The target is a 3'-5' exonuclease from Rhodobacterales; the sequence shown may be one domain of it.

Target sequence: MFPDRESELVALSQWAQLLRSDGIEPDEIAVLVRSEELVEEFSDFDKFVLLPMHEAKGAEFRAVAVAALDHDKLPDEGRIYAARDEPQLDEVMATERHLLYVAATRARDHLWLSGVEPISEFLADILEAAARS

Starting binder, a nanobody numbered sequentially from its first residue: QVQLQESGGGLVQPGGSLRLSCAASGDISRFQVLGWYRQSPGKQRELVATIFNGGSTIHVYSVKGRFTISRENAKNAWYLQMNSLKPEDTGVYYCHALSYDSKNSWGQGTQVTVSS

Folding the sequences together gives this model.
Amino acid sequence: MFPDRESELVALSQWAQLLRSDGIEPDEIAVLVRSEELVEEFSDFDKFVLLPMHEAKGAEFRAVAVAALDHDKLPDEGRIYAARDEPQLDEVMATERHLLYVAATRARDHLWLSGVEPISEFLADILEAAARS
Amino acid sequence: QVQLQESGGGLVQPGGSLRLSCAASGDISRFQVLGWYRQSPGKQRELVATIFNGGSTIHVYSVKGRFTISRENAKNAWYLQMNSLKPEDTGVYYCHALSYDSKNSWGQGTQVTVSS
Repeated sequence: MFPDRESELVALSQWAQLLRSDGIEPDEIAVLVRSEELVEEFSDFDKFVLLPMHEAKGAEFRAVAVAALDHDKLPDEGRIYAARDEPQLDEVMATERHLLYVAATRARDHLWLSGVEPISEFLADILEAAARS
Repeated sequence: QVQLQESGGGLVQPGGSLRLSCAASGDISRFQVLGWYRQSPGKQRELVATIFNGGSTIHVYSVKGRFTISRENAKNAWYLQMNSLKPEDTGVYYCHALSYDSKNSWGQGTQVTVSS
């Protein structure tokens, strides 16, 4: 976890370079973030498979980075604010947790987890899923 | 392959404290995630606490404020300070490490029993 986005981007770039030196091709590396706005923030990684998390369903990659696991980016604030009542909020929270689980399980060989502090409380679900592999 | 060894478990009364230690056979700075898990009888292994290579921590809700994870890179070790122990904290505690290559390393477990 990192103190700022710039530090996260640098560290992620170094990790991706190690994968490339091991012979992993750019189309085998996914960088998954929660939103289209974050895709723009991570645009330096557009030579890899750079996607919002919901677009990664049904695909698998040799390497996956699940990035920007920040408190205010996950769960998505737009979906939180759009919820009109407690049942809708509960559904949003459950869906957001499932989306993270799906993202973390797209990796076959290598998984990277990162974010800017303060970190999302949903990260515990990702860690438990990664520990089972 | 890094080997992990837990120590510090035992029998303690409710309200007591224990400190668990995990010693690694190699350089722990190579792991993105270090952690502690526990398994109560008849249940699945569950996360207790995590510390990242940069020092950030996560503690699950049931232990927040009572347990503290820490690390000592120079000794290739990490710790779980457990205070205000409750009977529901009883279980086998495992240290865990996740490498950047998505490889999991597990200790063999240490028993913690909280009983009158």

Every structure and binding effect described here is computed, not measured: plausible, but only a prediction.

## Position 102, S to I

Hey, S to I at position 102 of the binder: good idea or bad idea for binding? Good idea: predicted affinity rises, and this mutant becomes the current lead.

Position 102 sits in CDR3, the binder's third variable loop. In the starting design, S102 touches the target's H110, and its side chain hydrogen-bonds to the backbone of the target's L111. I102 gives up that hydrogen bond and packs against a wider patch: A107, D109, H110 and L111. Nearby, the backbone of the binder's Y100 gains a hydrogen bond with the backbone of L111, while N104 loses one to the backbone of A131. A likely reason for the gain is that a larger, greasy side chain covers more of this surface than a small polar one can.

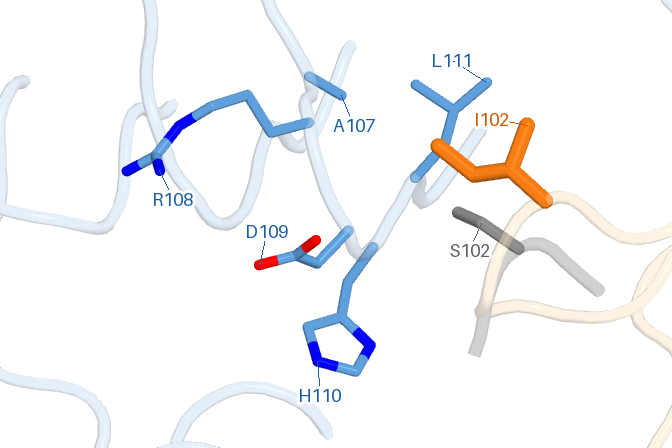
The S to I substitution at binder position 102, with the old side chain in gray, the new one in orange, and target residues A107, R108, D109, H110 and L111 in blue. Throughout, dashed lines are the polar contacts of just the one model drawn; some don't hold up in repeat predictions, and the text doesn't count them.

## Position 50, T to R

I'm worried that T to R at position 50 might wreck binding. Should I be? Yes, binding is predicted to worsen by a large margin, so the current lead stays as it is.

Position 50 is in CDR2, the second variable loop. In the lead, T50 is a small residue resting against L127, on a helix of the target. With R50, the model finds no placement of the binder it can trust, so there are no new contacts to read. Arginine is long and positively charged, and probably fits poorly where a compact side chain meets a greasy leucine.

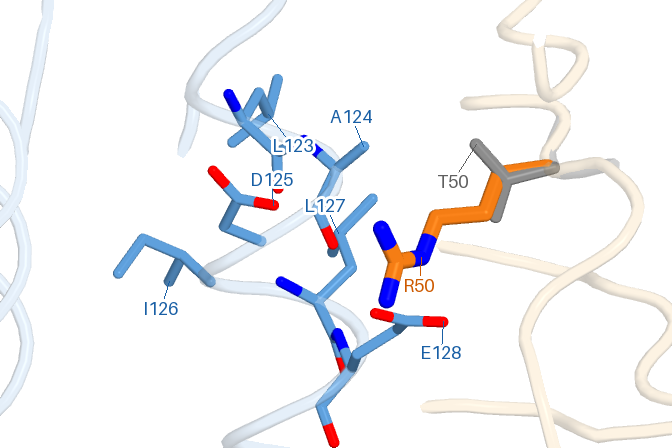
The T to R substitution at binder position 50, laid onto the earlier design's pose, near target residues L123, A124, L127 and E128.

## Position 100, Y to D

Choose one label for Y to D at position 100: beneficial, detrimental, or neutral. Detrimental, and strongly so in the prediction. The current lead is unchanged.

Y100 belongs to CDR3 and does two jobs in the lead. Its ring packs on the target's W112, and its backbone shares a hydrogen bond with the backbone of L111. Both target residues lie on a strand. The D100 mutant has no dependable predicted pose, so its contacts can't be compared one by one. The plain chemical difference is that a large aromatic ring gives way to a short, negatively charged group, which is likely a poor partner for tryptophan.

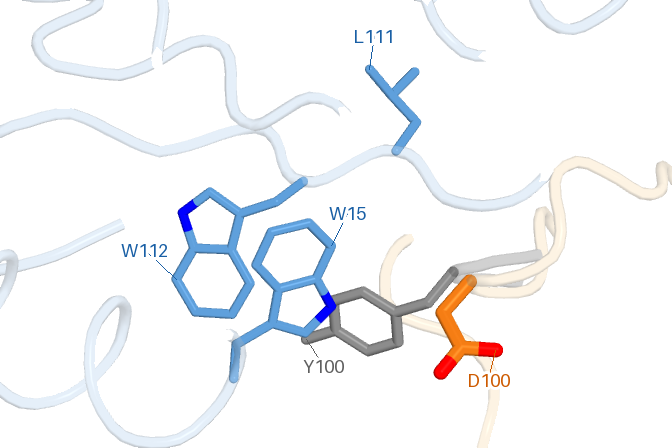
The Y to D substitution at binder position 100, beside target residues W15, L111 and W112.

## Position 102, I to G

We would like to know, if possible, whether the I to G variant at position 102 should be considered a downgrade from the current lead. Yes, a downgrade, and a large one by prediction; I102 is kept.

I102 covers A107, D109, H110 and L111 of the target. Glycine has no side chain beyond a hydrogen, so it has nothing to cover them with. The model also fails to settle on a credible pose for this mutant, which means the loss can't be traced contact by contact. The missing greasy bulk is the simplest explanation.

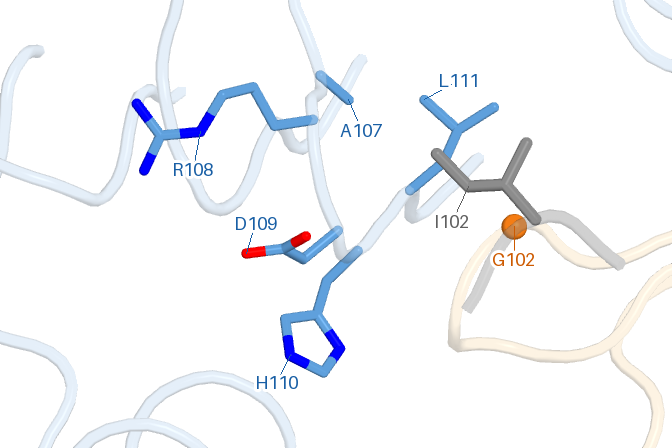
The I to G substitution at binder position 102, near target residues A107, R108, D109, H110 and L111.

## Position 58, I to F

Identify the impact of I to F at position 58 on the binding strength of this binder. Predicted binding strength increases, and the mutant carrying both I102 and F58 is now the current lead.

Position 58 is in CDR2. I58 packs on I119 and L123 of the target. F58 keeps L123, leaves I119, and reaches E121 and A124, so its contacts now center on the target's helix. Other binder residues shift too: Q32 now packs on W112, L47 adds packing on L127, and the side chain of S56 gains a hydrogen bond to the backbone of M1 while no longer packing on E117. The broader aromatic side chain probably fills this area better, though the changes elsewhere may share in the effect.

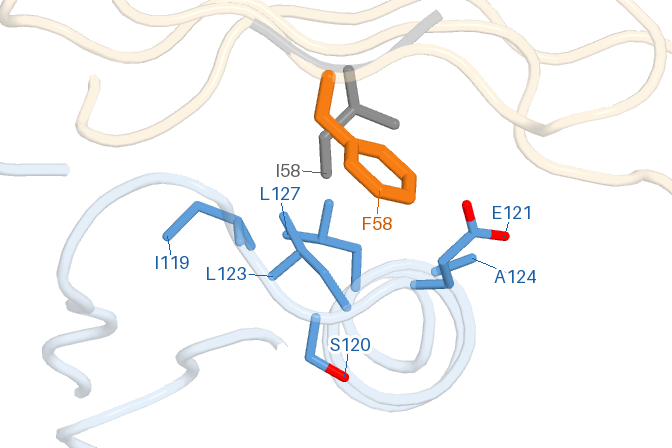
The I to F substitution at binder position 58, near target residues I119, E121, L123, A124 and L127.

## Position 96, H to L

Rate H to L at position 96 as positive, negative, or null for affinity. Negative, most likely, with a large predicted drop. The current lead keeps H96.

H96, in CDR3, packs on A131 near the end of the target's helix. In the mutant, L96 has only a trace of that contact left. L47 also stops packing on E128, and Q32 stops packing on W112. N104 gains a hydrogen bond to the backbone of A131, but that doesn't rescue the prediction. Leucine is greasy enough for an alanine neighbor, so greasiness alone isn't what counts here; the flat, polar ring of histidine may simply suit the spot better.

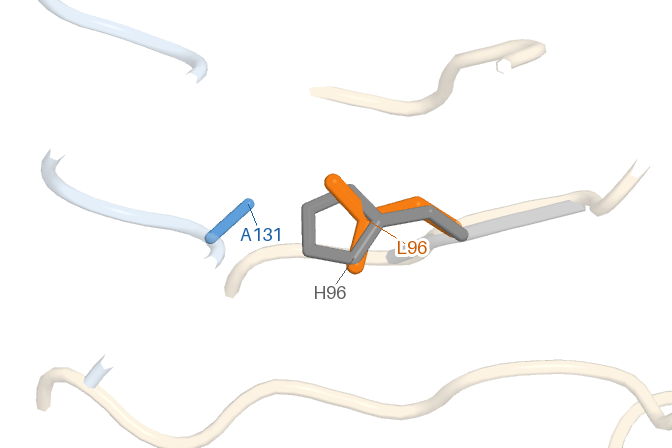
The H to L substitution at binder position 96, facing target residue A131.

## Position 99, S to D

Hey, S to D at position 99: good idea or bad idea for binding? Neither, really. Predicted binding holds steady, and the current lead is not replaced.

S99 is in CDR3 but has no lasting contact with the target, and neither does D99. The small changes are elsewhere: the binder's D101 gains a hydrogen bond to H110, Q32 loses its packing on W112, and S56 loses its hydrogen bond to the backbone of M1. A residue that doesn't touch the target can often be changed cheaply, which probably explains the flat result. It also offers a reading lesson: losing the Q32 contact with W112 need not mean a worse design.

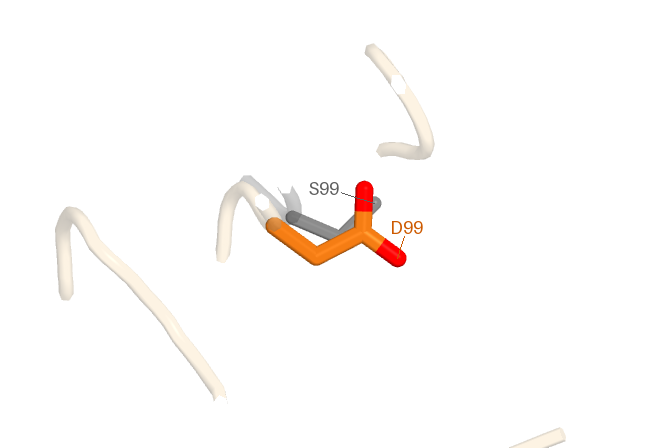
The S to D substitution at binder position 99, with no target residue close enough to be drawn.

## Position 50, T to H

I'm worried that T to H at position 50 might wreck binding. Should I be? Yes, the prediction is a large loss, and T50 remains in the current lead.

H50 still packs on L127, just as T50 does, so the direct contact doesn't explain the drop. The neighbors give more of a clue. The side chain of Y37 loses its hydrogen bond to the backbone of L127, L47 no longer packs on that same leucine, and Q32 leaves W112. F52 picks up L127, without making up the difference. Histidine is bulkier than threonine, and may be pushing its surroundings out of place.

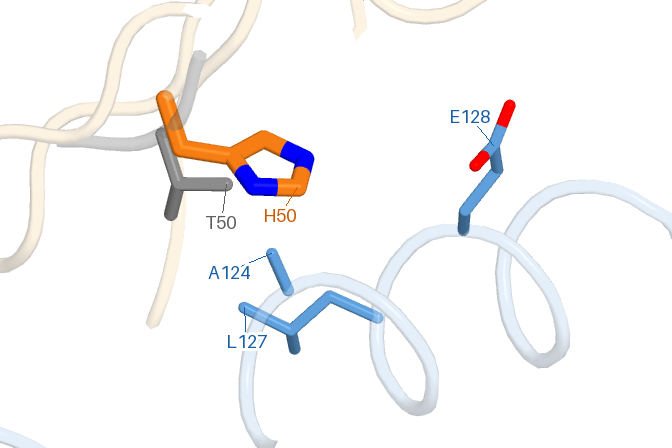
The T to H substitution at binder position 50, near target residues A124, L127 and E128.

## Position 50, T to I

Choose one label for T to I at position 50: beneficial, detrimental, or neutral. Detrimental, again with a large predicted loss. The current lead holds.

I50 is greasy, and it too keeps the packing on L127. Around it, L47 loses L127, Q32 loses W112, and F58 trades L123 for I119, a residue that F52 also now touches. Arginine, histidine and isoleucine differ in charge and polarity, but all three are larger than threonine. The inference that fits them all is that this position has little room to spare.

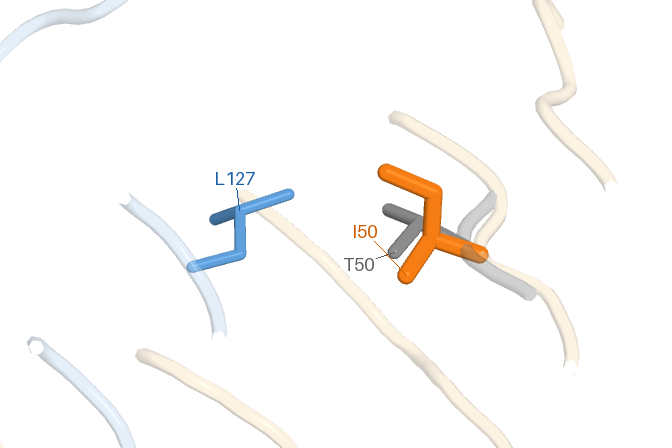
The T to I substitution at binder position 50, against target residue L127.

## Position 32, Q to Y

We would like to know, if possible, whether the Q to Y variant at position 32 should be considered a downgrade from the current lead. Yes, a downgrade in predicted binding, though not among the most severe. Q32 stays.

Q32 is in CDR1, the first variable loop. Its side chain hydrogen-bonds to the backbone of both L111 and L113 on the target's strand, and it packs on W112 between them. Y32 keeps W112 and adds packing on L113, but retains only the hydrogen bond to L113. Elsewhere, Y100 loses its packing on W112 and S56 its hydrogen bond to E117. Extra aromatic surface apparently doesn't repay the lost polar contacts, although the change at Y100 may matter as well.

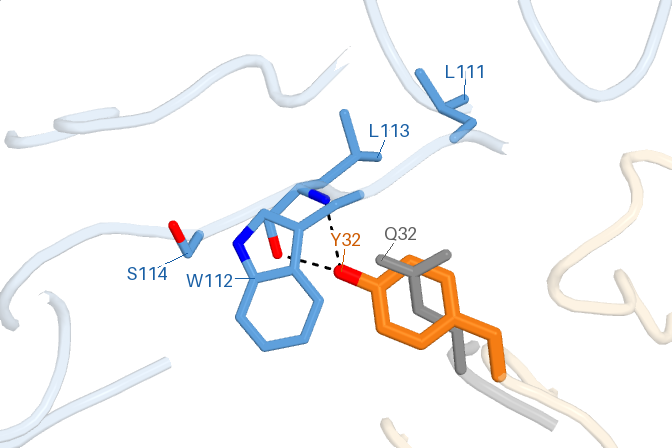
The Q to Y substitution at binder position 32, along target residues L111, W112 and L113.

## Position 102, I to G, now alongside F58

Identify the impact of I to G at position 102 on the binding strength of this binder, now that the lead also carries F58. Predicted binding strength decreases, by a wide margin once more, and I102 is retained.

This time there is a pose to inspect. I102 packs on A107, D109, H110 and L111; G102 only grazes D109 and L111. N104 gains a hydrogen bond to the backbone of A131, and Q32 loses W112. The new hydrogen bond evidently doesn't compensate. The result agrees with the earlier test of glycine here: without a side chain, the patch is probably left uncovered.

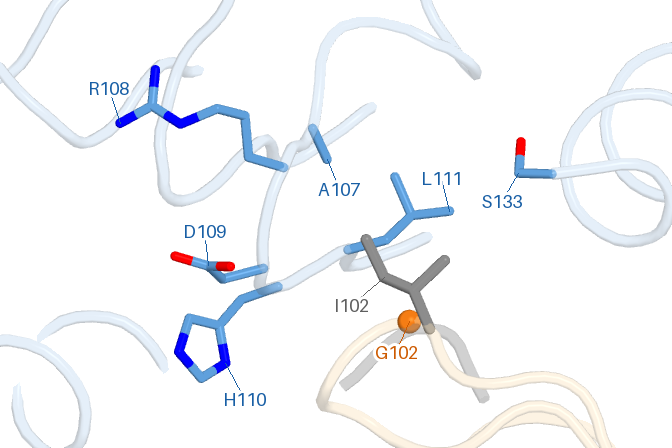
The I to G substitution at binder position 102 in the design carrying F58, near target residues A107, D109, H110 and L111.

## Position 100, Y to N

Rate Y to N at position 100 as positive, negative, or null for affinity. Negative, most likely, and the predicted loss is large. The current lead keeps Y100.

N100 loses the packing on W112 as well as the backbone hydrogen bond with L111, keeping just faint contact with D109, H110 and L111. Q32 also lets go of W112, and S56 loses its hydrogen bond to E117. Asparagine is uncharged, so the failure of aspartate at this position need not be about charge alone. Both substitutions remove the aromatic ring, which is the likelier common cause.

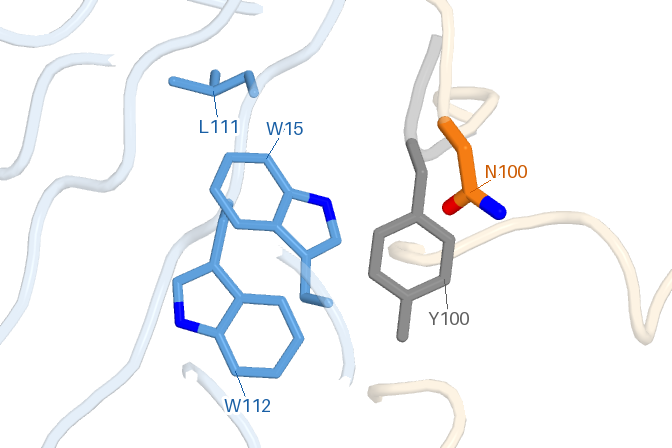
The Y to N substitution at binder position 100, beside target residues W15, L111 and W112.

## Position 58, F to M

Hey, F to M at position 58: good idea or bad idea for binding? Bad idea; predicted binding drops, though less steeply than in the harshest cases. F58 stays in the current lead.

M58 still packs on L123 and A124 but no longer reaches E121. Away from the site, Q32 loses W112 and S56 loses its hydrogen bond to the backbone of M1. Methionine is greasy and fairly long, so it resembles phenylalanine in both respects. What it lacks is the broad, rigid ring, and that is probably what favors phenylalanine here.

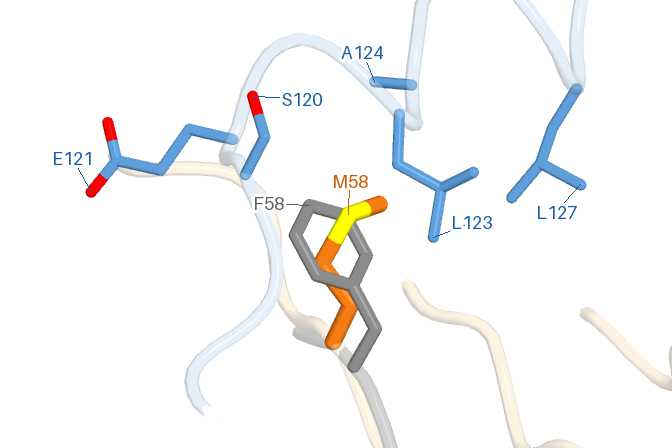
The F to M substitution at binder position 58, near target residues E121, L123 and A124.

## Position 52, F to Y

I'm worried that F to Y at position 52 might wreck binding. Should I be? Yes, binding is predicted to worsen greatly, and the current lead is unchanged.

F52, in CDR2, packs on M1 and L123, and Y52 keeps both contacts. The visible losses lie elsewhere: the hydrogen bond from the side chain of Y37 to the backbone of L127, the packing of L47 on L127, and that of Q32 on W112. The two side chains differ by a single hydroxyl group. Setting that polar group in greasy surroundings may be costly, but the contacts alone don't account for so large a drop.

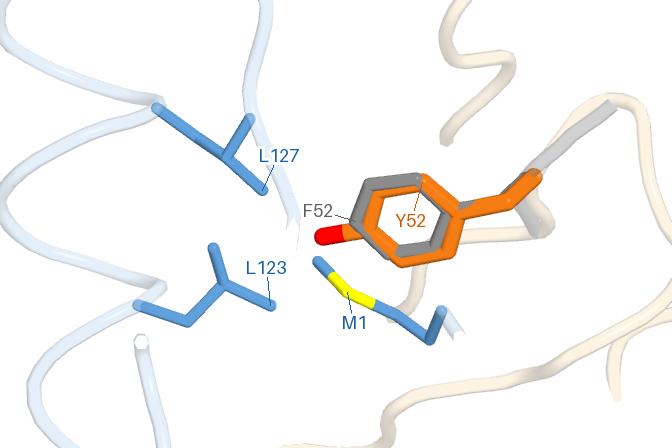
The F to Y substitution at binder position 52, near target residues M1, L123 and L127.

## Position 104, N to M

Choose one label for N to M at position 104: beneficial, detrimental, or neutral. Detrimental, with a large predicted loss. N104 stays.

N104, in CDR3, packs on A131, and its side chain hydrogen-bonds to the backbone of A130, the residue just before it on the target's helix. The M104 mutant has no pose worth trusting, so nothing can be said about its new contacts. Methionine's side chain is greasy and a poor stand-in for an amide in hydrogen bonding, which probably costs the design its link to A130.

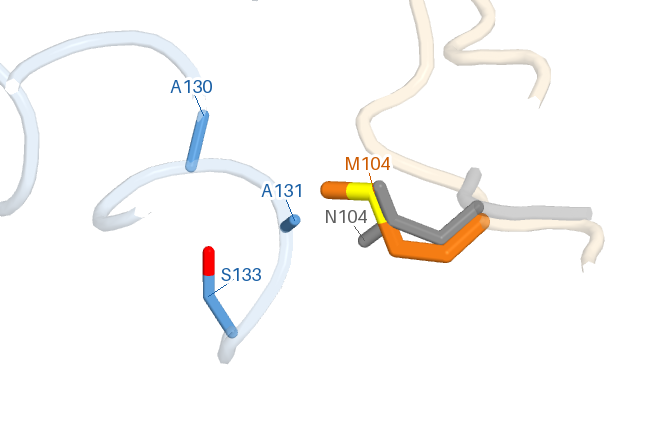
The N to M substitution at binder position 104, near target residues A130, A131 and S133.

## Position 102, I to F

We would like to know, if possible, whether the I to F variant at position 102 should be considered a downgrade from the current lead. Yes, a downgrade in predicted binding, milder than the glycine result. I102 is kept.

F102 still packs on A107, H110 and L111. It gives up D109 and touches A130 and S133 instead. Q32 loses W112, and S56 its hydrogen bond to the backbone of M1. The mutant touches more target residues at this position, yet is predicted to bind less well, so a longer contact list isn't the same as a better fit. Phenylalanine may be slightly too large for a spot that isoleucine fills well.

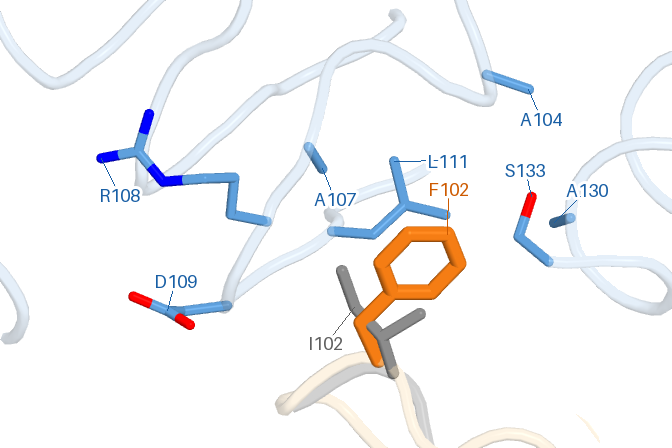
The I to F substitution at binder position 102, near target residues A107, D109, L111, A130 and S133.

## Position 100, Y to S

Identify the impact of Y to S at position 100 on the binding strength of this binder. Predicted binding strength decreases, and by a lot, so the current lead keeps its tyrosine.

This mutant is informative because S100 keeps the backbone hydrogen bond with L111. What goes is the packing on W112, along with the hydrogen bond from the side chain of Q32 to the backbone of L113. Keeping the backbone link is therefore not enough. Aspartate, asparagine and serine all lack an aromatic ring, and all three fare badly, which points to the ring as the part that matters.

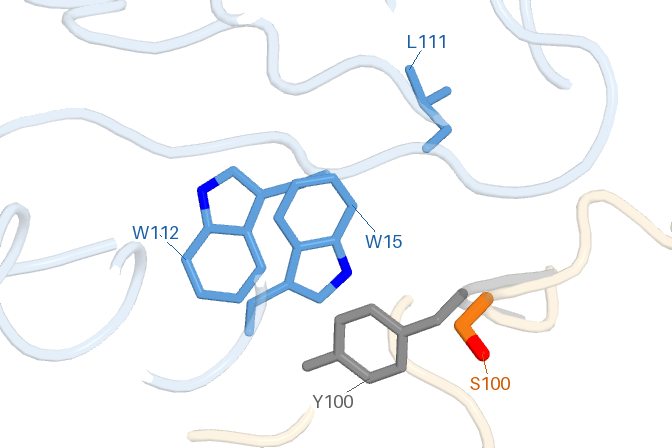
The Y to S substitution at binder position 100, beside target residues W15, L111 and W112.

## The best design and what this target wants

The best design overall is the starting nanobody with two substitutions, S to I at position 102 and I to F at position 58. It is predicted to bind far better than the start, though the model is only moderately confident in its interface.

Final binder: QVQLQESGGGLVQPGGSLRLSCAASGDISRFQVLGWYRQSPGKQRELVATIFNGGSTFHVYSVKGRFTISRENAKNAWYLQMNSLKPEDTGVYYCHALSYDIKNSWGQGTQVTVSS

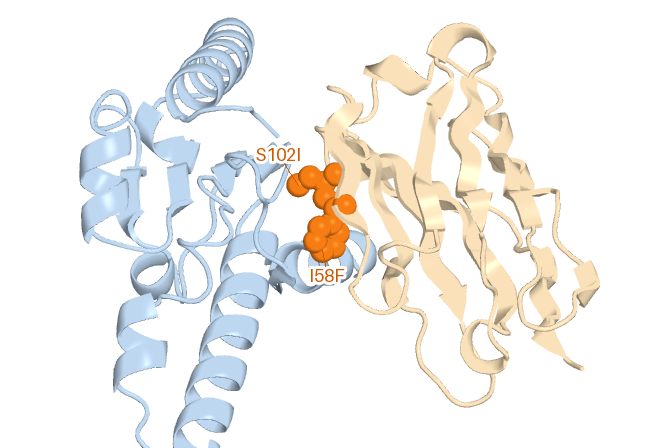
The whole final complex, with the target in pale blue, the binder in pale orange, and the substituted side chains at positions 58 and 102 as orange spheres.

The predictions favor a binder that meets the target's strand around L111 and W112 and its helix from E121 to A131, with M1 at the edge.

Facing the strand, position 100 wants an aromatic side chain; tyrosine is the only one tried. Position 32 favors glutamine, which can hydrogen-bond to the strand's backbone. Position 102 wants a mid-sized greasy residue: isoleucine does better than serine, glycine or phenylalanine.

Facing the helix, position 58 favors phenylalanine over isoleucine and methionine, and position 52 favors phenylalanine over tyrosine. Position 50 should stay small, since arginine, histidine and isoleucine all fail there. Near the helix's end, the predictions favor histidine at 96 and asparagine at 104, each tested against only one alternative.

Avoid bulk at position 50, loss of the ring at 100, and loss of the side chain at 102. Position 99 looks tolerant, on the strength of one substitution. V33, Y37, L47, S56 and W106 also touch the target but were never varied, so their importance is suggested by contacts alone.